# Fitting a helical minibinder to the ribonuclease VapC

A largely helical patch on the ribonuclease VapC, from a Candidatus Bathyarchaeota archaeon, posed a familiar chemical problem. Aromatic and aliphatic side chains lay among charged ones, so a binder had to cover nonpolar surface while accommodating groups that prefer water. All structures and binding outcomes described here were computed, and none came from an assay.

Target sequence: MKAIDASALLKFILREEGWRDVAEHLEEGTASIDLVIKESINAVLRRTWRGQQSLEEASTMLGVLRELYPKAIKVEDEDEYLEEATLIASNQKITIYDALYIALAKRRGIPLLTSDQRQAEAAEKEGVNTIKV

Starting binder, 77 residues: SPKTVKEVLKELLKFAKDEEEEQYIYVAYILAINEVRDLLENEGFSGFSEEEIEKMAIKLFKRYLKSIKALFKEILQ

This is the structural model for those sequences.
């Protein structure tokens, strides 16, 4: 079981370079903060608004996300992690949004999947092992 | 010889026309594997052989492949 943030999940959804590595982790089962769904939806919509994909392509990407959740991504309520995430955000000078994923991984004692170097560095400083995809 | 769900995945991936089809096949596989795992963990399965578990996974995989047609153009024709 590994925690997954939006950067790693989007690598699979958008078929970015290395997306097959993320598929292997999704096969094993993942945990996340429920915010990951909103962040992923928003990223897909932004690509469509920027003309990087059609509405039809966006619809299928959002359908993939809907099918994966909750079976492959077991989300927890962000409210349960706000105190821990606030401390992490303060310590590491990162957003509360990023800190929530680190807080989940830290409490559960599981690695964090991320494609974001800054996120990986903040997590490591908080004692969370990372797998950079 | 008996087939595993992983072997079925590998065979289907050989026929994917592009990365989009490959992704759809992976999605169906991921859903099937996670559902089997949840059933084994939550239902407290005992007495199921490895072969029975693989057959269940393959059945779920094929079911998800069919349902994914409703989200995507016909990827498995």

Each step made several replacements in the working design, meaning the best one so far. Residues belong to the binder unless marked as the target's.

## Helices 2 and 3 against the target

Step 1 combined p.Glu20Gln and p.Ile33Val in helix 2 with p.Phe72Leu in helix 3. The original residues rested against target Arg15, Glu27 and Val64, respectively. When it came to these replacements, predicted binding stayed about where it was. Gln20 kept its contact, while Val33 only grazed target Glu27 and Leu72 target Thr60. The lost packing apparently mattered little, and the starting sequence remained the working design.

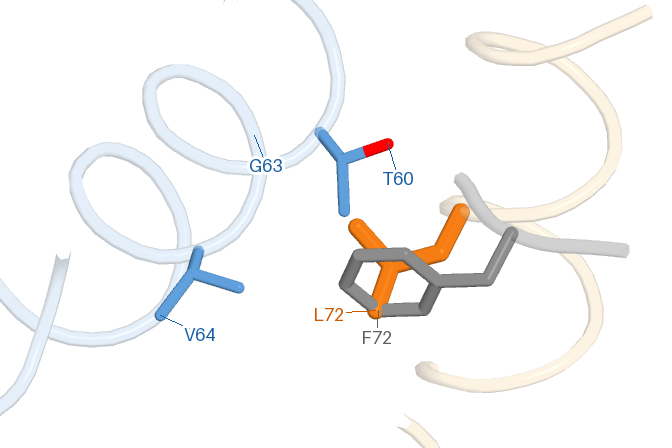
The p.Phe72Leu replacement, with the old side chain gray, the new one orange, and target Thr60, Gly63 and Val64 blue. Here and below, any dashes link polar atoms that lie close in one sampled model; some don't hold up in repeat predictions, and the text doesn't count them.

Step 2 paired p.Ile33Gln, beside target Glu27, with p.Lys73Val, at a helix 3 position without lasting target contact. Swapping these in left an about equally good predicted binder. Gln33 hydrogen-bonded to target Glu27, but Tyr29 stopped doing so, and Phe72 left target Val64. One polar contact may simply have replaced another.

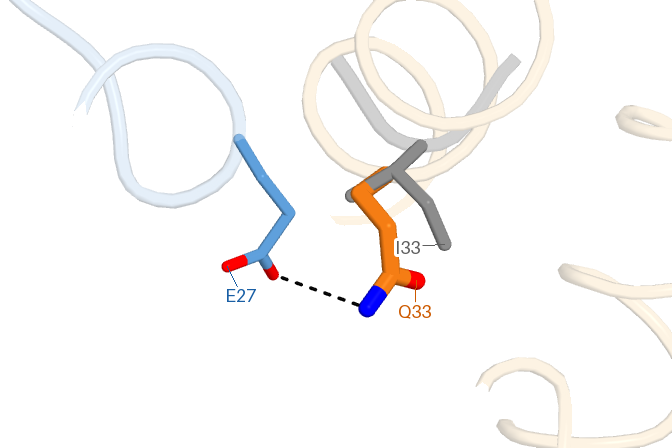
The p.Ile33Gln replacement beside target Glu27.

Step 3 made p.Tyr26Phe in helix 2 and p.Leu71Ile in helix 3. Tyr26 had lain against target Phe12, Trp19 and Ala23, and Leu71 against target Glu67. With this pair, the binder was expected to bind far less tightly. Both new residues kept those partners, while Asn34 gained a hydrogen bond to the target backbone and Arg37 slipped off target Glu28. The contacts did not explain so large a loss.

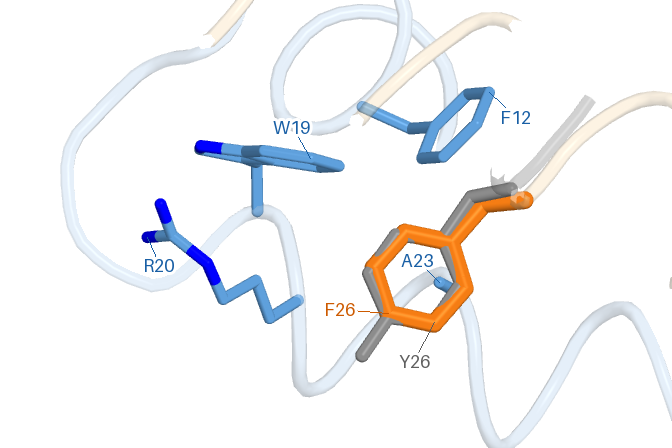
The p.Tyr26Phe replacement with target Phe12, Trp19, Arg20 and Ala23.

Step 4 brought together p.Val27Leu, p.Tyr29Arg and p.Leu71Lys. In helix 2, Val27 had touched target Phe12 and Tyr29 had hydrogen-bonded to target Glu27, while Leu71 lay against target Glu67. The computed outcome was a binder likely tighter than the working design, and all three replacements were carried forward.

Leu27 reached target Val64, Glu67 and Leu68. Arg29 and Lys71 formed salt bridges with target Glu27 and Glu67, although Lys71 also approached target Arg66, and Glu54 neared target Glu27. Fuller nonpolar packing and the new charge pairs plausibly outweighed these repulsions, but no replacement was isolated.

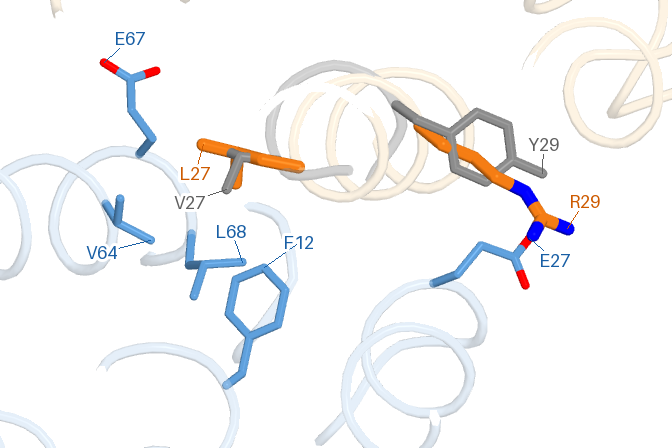
The p.Val27Leu and p.Tyr29Arg replacements with target Phe12, Glu27, Val64, Glu67 and Leu68.

## Along the face of helix 2

Step 5 tried p.Glu22Asp, p.Tyr24Met and p.Arg37Asn. Glu22 had touched target Trp19 and paired with target Arg20, Tyr24 had brushed target Thr60, and Arg37 had hydrogen-bonded to the backbone of target Glu27. For this trio, modelled binding hardly moved. Asp22 preserved both interactions, Met24 stayed marginal, and Asn37 lost the backbone bond. That bond seemed dispensable, or was offset as Glu19 bonded to target Trp19 and Leu27 reached target Phe12.

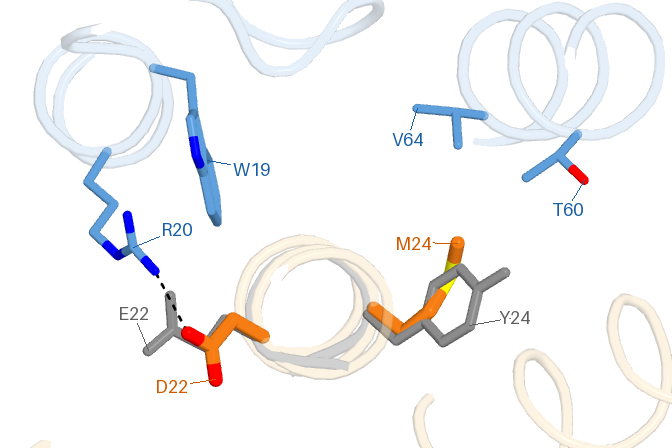
The p.Glu22Asp and p.Tyr24Met replacements with target Trp19, Arg20, Thr60 and Val64.

Step 6 introduced p.Leu27Ser, p.Arg37Phe and p.Gln77His. Leu27 had nestled against target Val64, Glu67 and Leu68, Arg37 had held its backbone bond, and the terminal Gln77 had no stable partner. Swapping these in left a weaker predicted binder. Ser27 and Phe37 only skimmed the target, and His77 stayed free. Since step 5 had tolerated losing Arg37, the likelier cause was a small, polar serine leaving nonpolar surface uncovered.

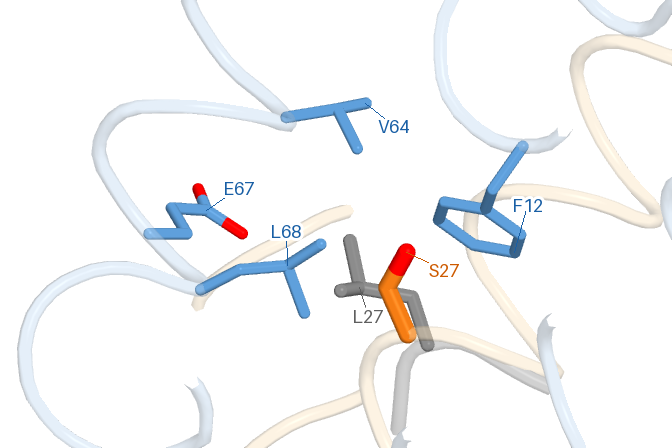
The p.Leu27Ser replacement with target Phe12, Val64, Glu67 and Leu68.

Step 7 combined p.Glu19Asp, at a salt bridge to target Arg20, with p.Leu27Gln, at the same leucine contact. With these, the binder was expected to bind much less tightly. Asp19 retained the bridge. Gln27 touched target Val64 and hydrogen-bonded to its backbone, but no longer covered target Glu67 or Leu68, and Leu31 and Phe72 also lost some packing. An amide, costly to remove from water, probably suited this nonpolar spot poorly.

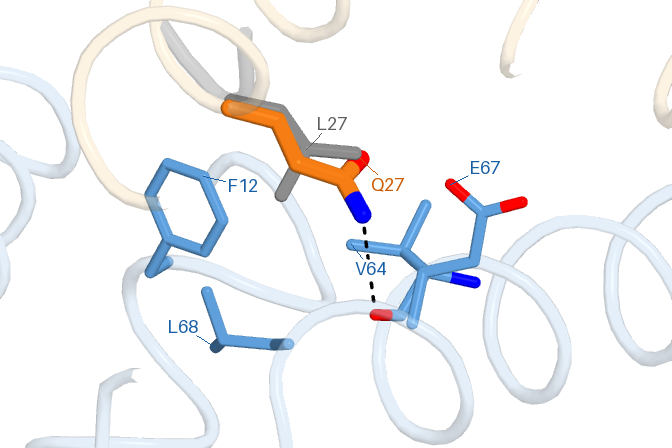
The p.Leu27Gln replacement with target Phe12, Val64, Glu67 and Leu68.

Step 8 made p.Tyr26His along with p.Lys55Glu and p.Ile75Arg in helix 3. Tyr26 had contacted target Trp19, Arg20 and Ala23, Lys55 had no regular partner, and Ile75 had grazed target Glu56 and Thr60. The prediction was a binder roughly on par with the working design. His26 still met target Trp19 and Ala23, suggesting that a smaller, polar ring could serve there. Glu55 and Arg75 made little or no contact.

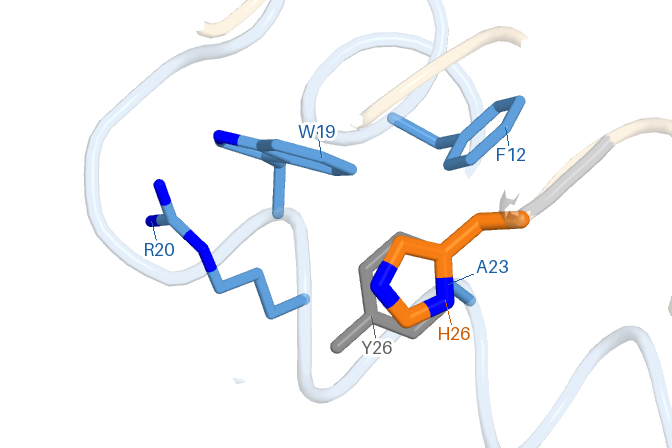
The p.Tyr26His replacement with target Phe12, Trp19, Arg20 and Ala23.

## The far end of helix 2 and beyond

Step 9 tested p.Asp38Leu, p.Lys71Phe and p.Ile75Met. Asp38 and Lys71 had formed salt bridges with target Lys74 and Glu67, while Ile75 touched the target only lightly. When it came to this set, predicted binding got worse. Leu38 merely brushed target Lys74, Phe71 found no lasting partner, and Met75 stayed peripheral. Giving up both charge pairs without new packing was the probable cost.

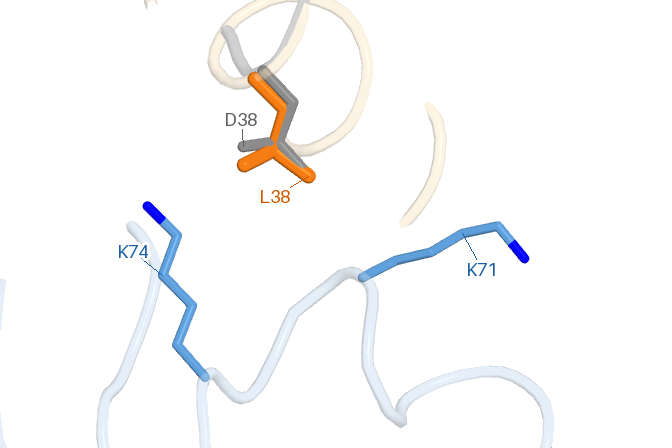
The p.Asp38Leu replacement with target Lys71 and Lys74.

Step 10 joined p.Ile33Val to p.Gly44Glu. Ile33 had leaned on target Glu27, and Gly44 sat in a loop without steady contact. Swapping these in left a stronger predicted binder, which became the working design.

Val33 kept the contact, and Glu44 made none that lasted. Elsewhere, Leu27 reached target Phe12, Arg37 regained target Glu28, and Glu54 and Lys71 no longer sat close to like charges. A subtle resettling of the interface may have helped. Neither replacement could be credited alone, particularly as p.Ile33Val had been part of the neutral step 1.

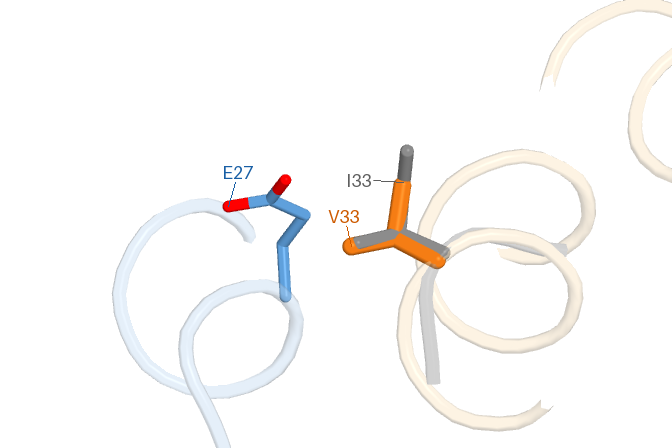
The p.Ile33Val replacement beside target Glu27.

## The first turns of helix 2 and their surroundings

Step 11 comprised p.Glu20Gln, p.Tyr24Phe and p.Lys55Glu. Glu20 had lain against target Arg15 and Tyr24 against target Thr60, with Lys55 unengaged. With these replacements, the binder was expected to bind about as tightly. Gln20 added a hydrogen bond to target Arg15 and Phe24 kept its contact, while Leu27 lost target Phe12. Neither the charge at position 20 nor the hydroxyl at 24 appeared essential.

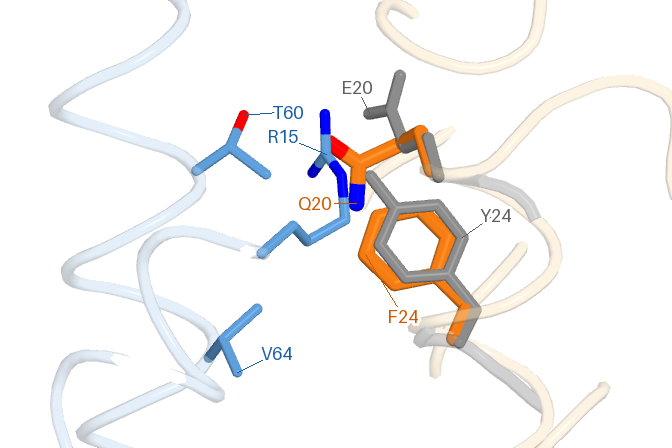
The p.Glu20Gln and p.Tyr24Phe replacements with target Arg15, Thr60 and Val64.

Step 12 changed two amides, through p.Gln23Ile and p.Asn34Asp. Gln23 had hydrogen-bonded to target Arg15 and the backbone of target Phe12 and Ile13, while lying against target Phe12, Arg15 and Trp19. Asn34 had bonded to the backbone of target Leu26 and Glu27. The computed outcome was a binder likely far looser than the working design.

All those hydrogen bonds vanished, as did the bridge from Glu19 to target Arg20, although Asp34 gained one to target Lys74. Neither new side chain could donate a hydrogen bond, which plausibly left target backbone groups unsatisfied.

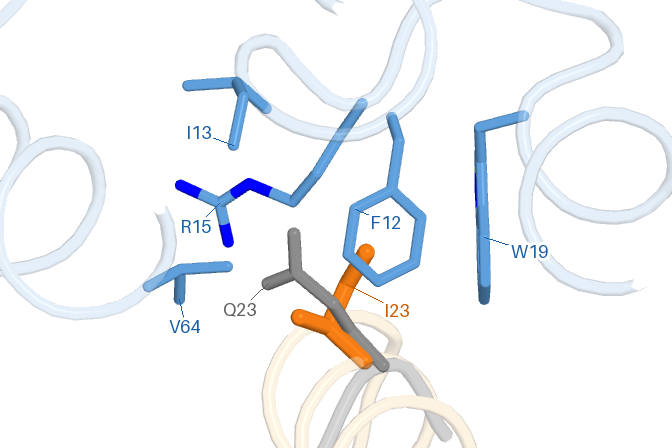
The p.Gln23Ile replacement with target Phe12, Ile13, Arg15 and Trp19.

Step 13 made p.Lys6Arg in helix 1 and p.Ile25Val in helix 2, where neither residue consistently touched the target in the working design. For this pair, predicted binding stayed much as it was. Arg6 formed a salt bridge with target Glu24, and Val25 remained unengaged. The bridge may have gained little over leaving both charges in water.

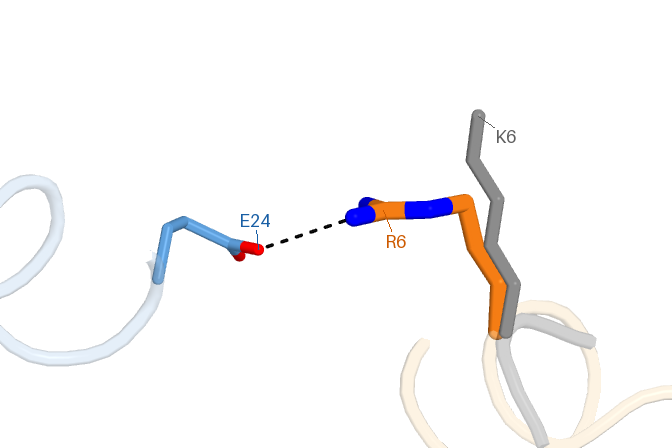
The p.Lys6Arg replacement beside target Glu24.

Step 14 repeated p.Lys6Arg at that unengaged lysine, now with p.Glu20Gln beside target Arg15. Swapping these in left a comparable predicted binder. Arg6 again paired with target Glu24 and Gln20 stayed against target Arg15, supporting the inference that this extra bridge added little.

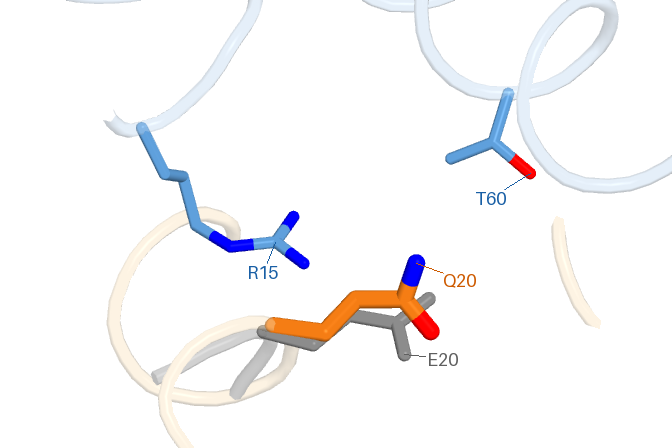
The p.Glu20Gln replacement with target Arg15 and Thr60.

Step 15 paired p.Gln23Ile, at the glutamine bonded to target Phe12, Ile13 and Arg15, with p.Ile75Tyr, where isoleucine now rested on target Thr60. With these, the binder was expected to bind far less tightly. Ile23 touched target Phe12, Arg15 and Trp19 but made no hydrogen bonds, Tyr75 only grazed target Ser59, and Glu20, Tyr24 and Leu27 each lost packing. A large loss with Asn34 intact pointed toward the Gln23 hydrogen bonds, though p.Gln23Ile was never tested alone.

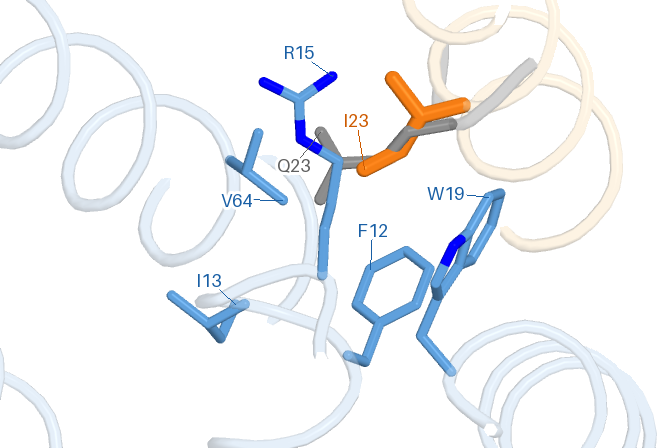
The p.Gln23Ile replacement among target Phe12, Ile13, Arg15, Trp19 and Val64.

Step 16 combined p.Glu22Tyr, p.Leu27Met and p.Asp38Gln. Glu22 and Asp38 had paired with target Arg20 and Lys74, and Leu27 had covered target Phe12, Val64, Glu67 and Leu68. The prediction was a binder looser than the working design. Tyr22 retained only target Trp19, Met27 only target Val64 and Leu68, and Gln38 bonded to the backbone of target Lys71. Both the lost salt bridges and the thinner packing could have contributed.

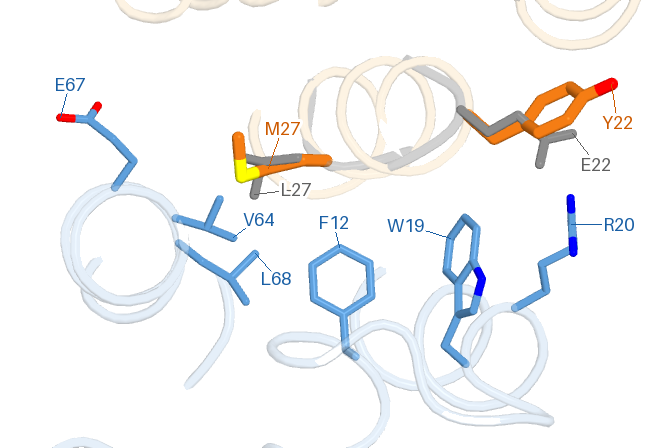
The p.Leu27Met and p.Glu22Tyr replacements with target Phe12, Trp19, Arg20, Val64, Glu67 and Leu68.

Step 17 tried p.Glu20Gln and p.Ile75Met, at residues lying against target Arg15 and Thr60. When it came to these, modelled binding was essentially unchanged. Gln20 hydrogen-bonded to target Arg15, Met75 lost steady contact, and Leu27 drew away from target Phe12. The contact at position 75 therefore seemed minor.

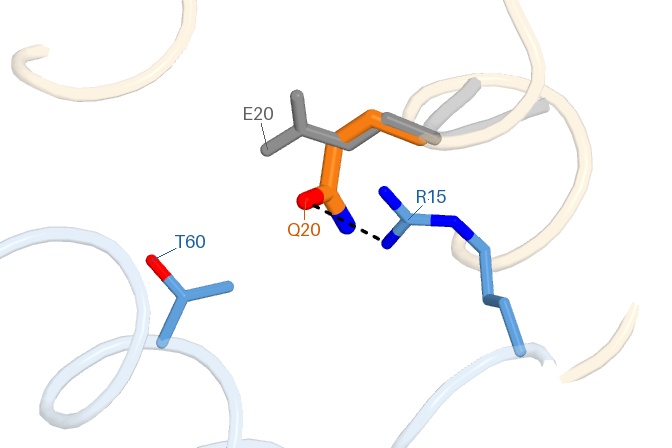
The p.Glu20Gln replacement alongside target Arg15 and Thr60.

## The interface as a whole

The best design overall came from step 10 and carried p.Val27Leu, p.Tyr29Arg, p.Ile33Val, p.Gly44Glu and p.Leu71Lys. It was predicted to bind better than the start, with a confidently modelled interface.

Final sequence: SPKTVKEVLKELLKFAKDEEEEQYIYLARILAVNEVRDLLENEEFSGFSEEEIEKMAIKLFKRYLKSIKAKFKEILQ

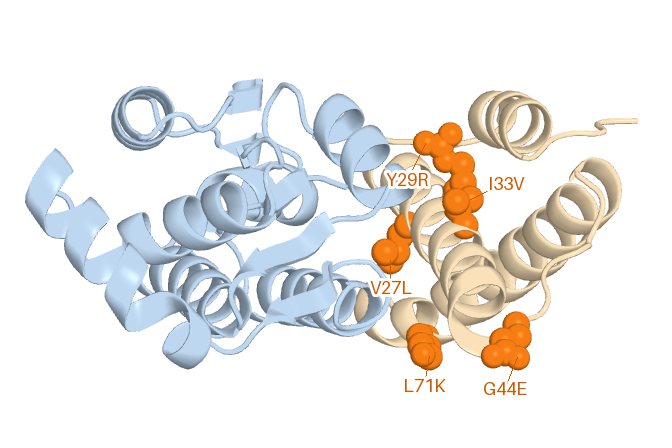
The final complex, with the target pale blue, the binder pale orange, and side chains that differ from the start as orange spheres.

The predictions favored an interface carried mainly by helix 2, although grouped replacements made each preference an inference. Leucine suited position 27, against target Phe12, Val64 and Leu68, with the unchanged Ile30 and Leu31 packed nearby. On either side, the favored designs had amides bonded to the target backbone: glutamine at 23 and, less certainly, asparagine at 34. Position 26 accommodated tyrosine or histidine.

Around this center, the predictions favored complementary charges: acids at 19 and 22 for target Arg20, Asp38 for target Lys74, and Lys71 for target Glu67. Arg29 ended up paired with target Glu24 while resting on target Glu27. Positions 6, 20, 24 and 55 tolerated the replacements tried.

The predictions argued against serine or glutamine at 27, isoleucine at 23, and removing several salt bridges together. They also disfavored p.Tyr26Phe combined with p.Leu71Ile, a reminder that conservative replacements could preserve their contacts and still lose much of the predicted binding.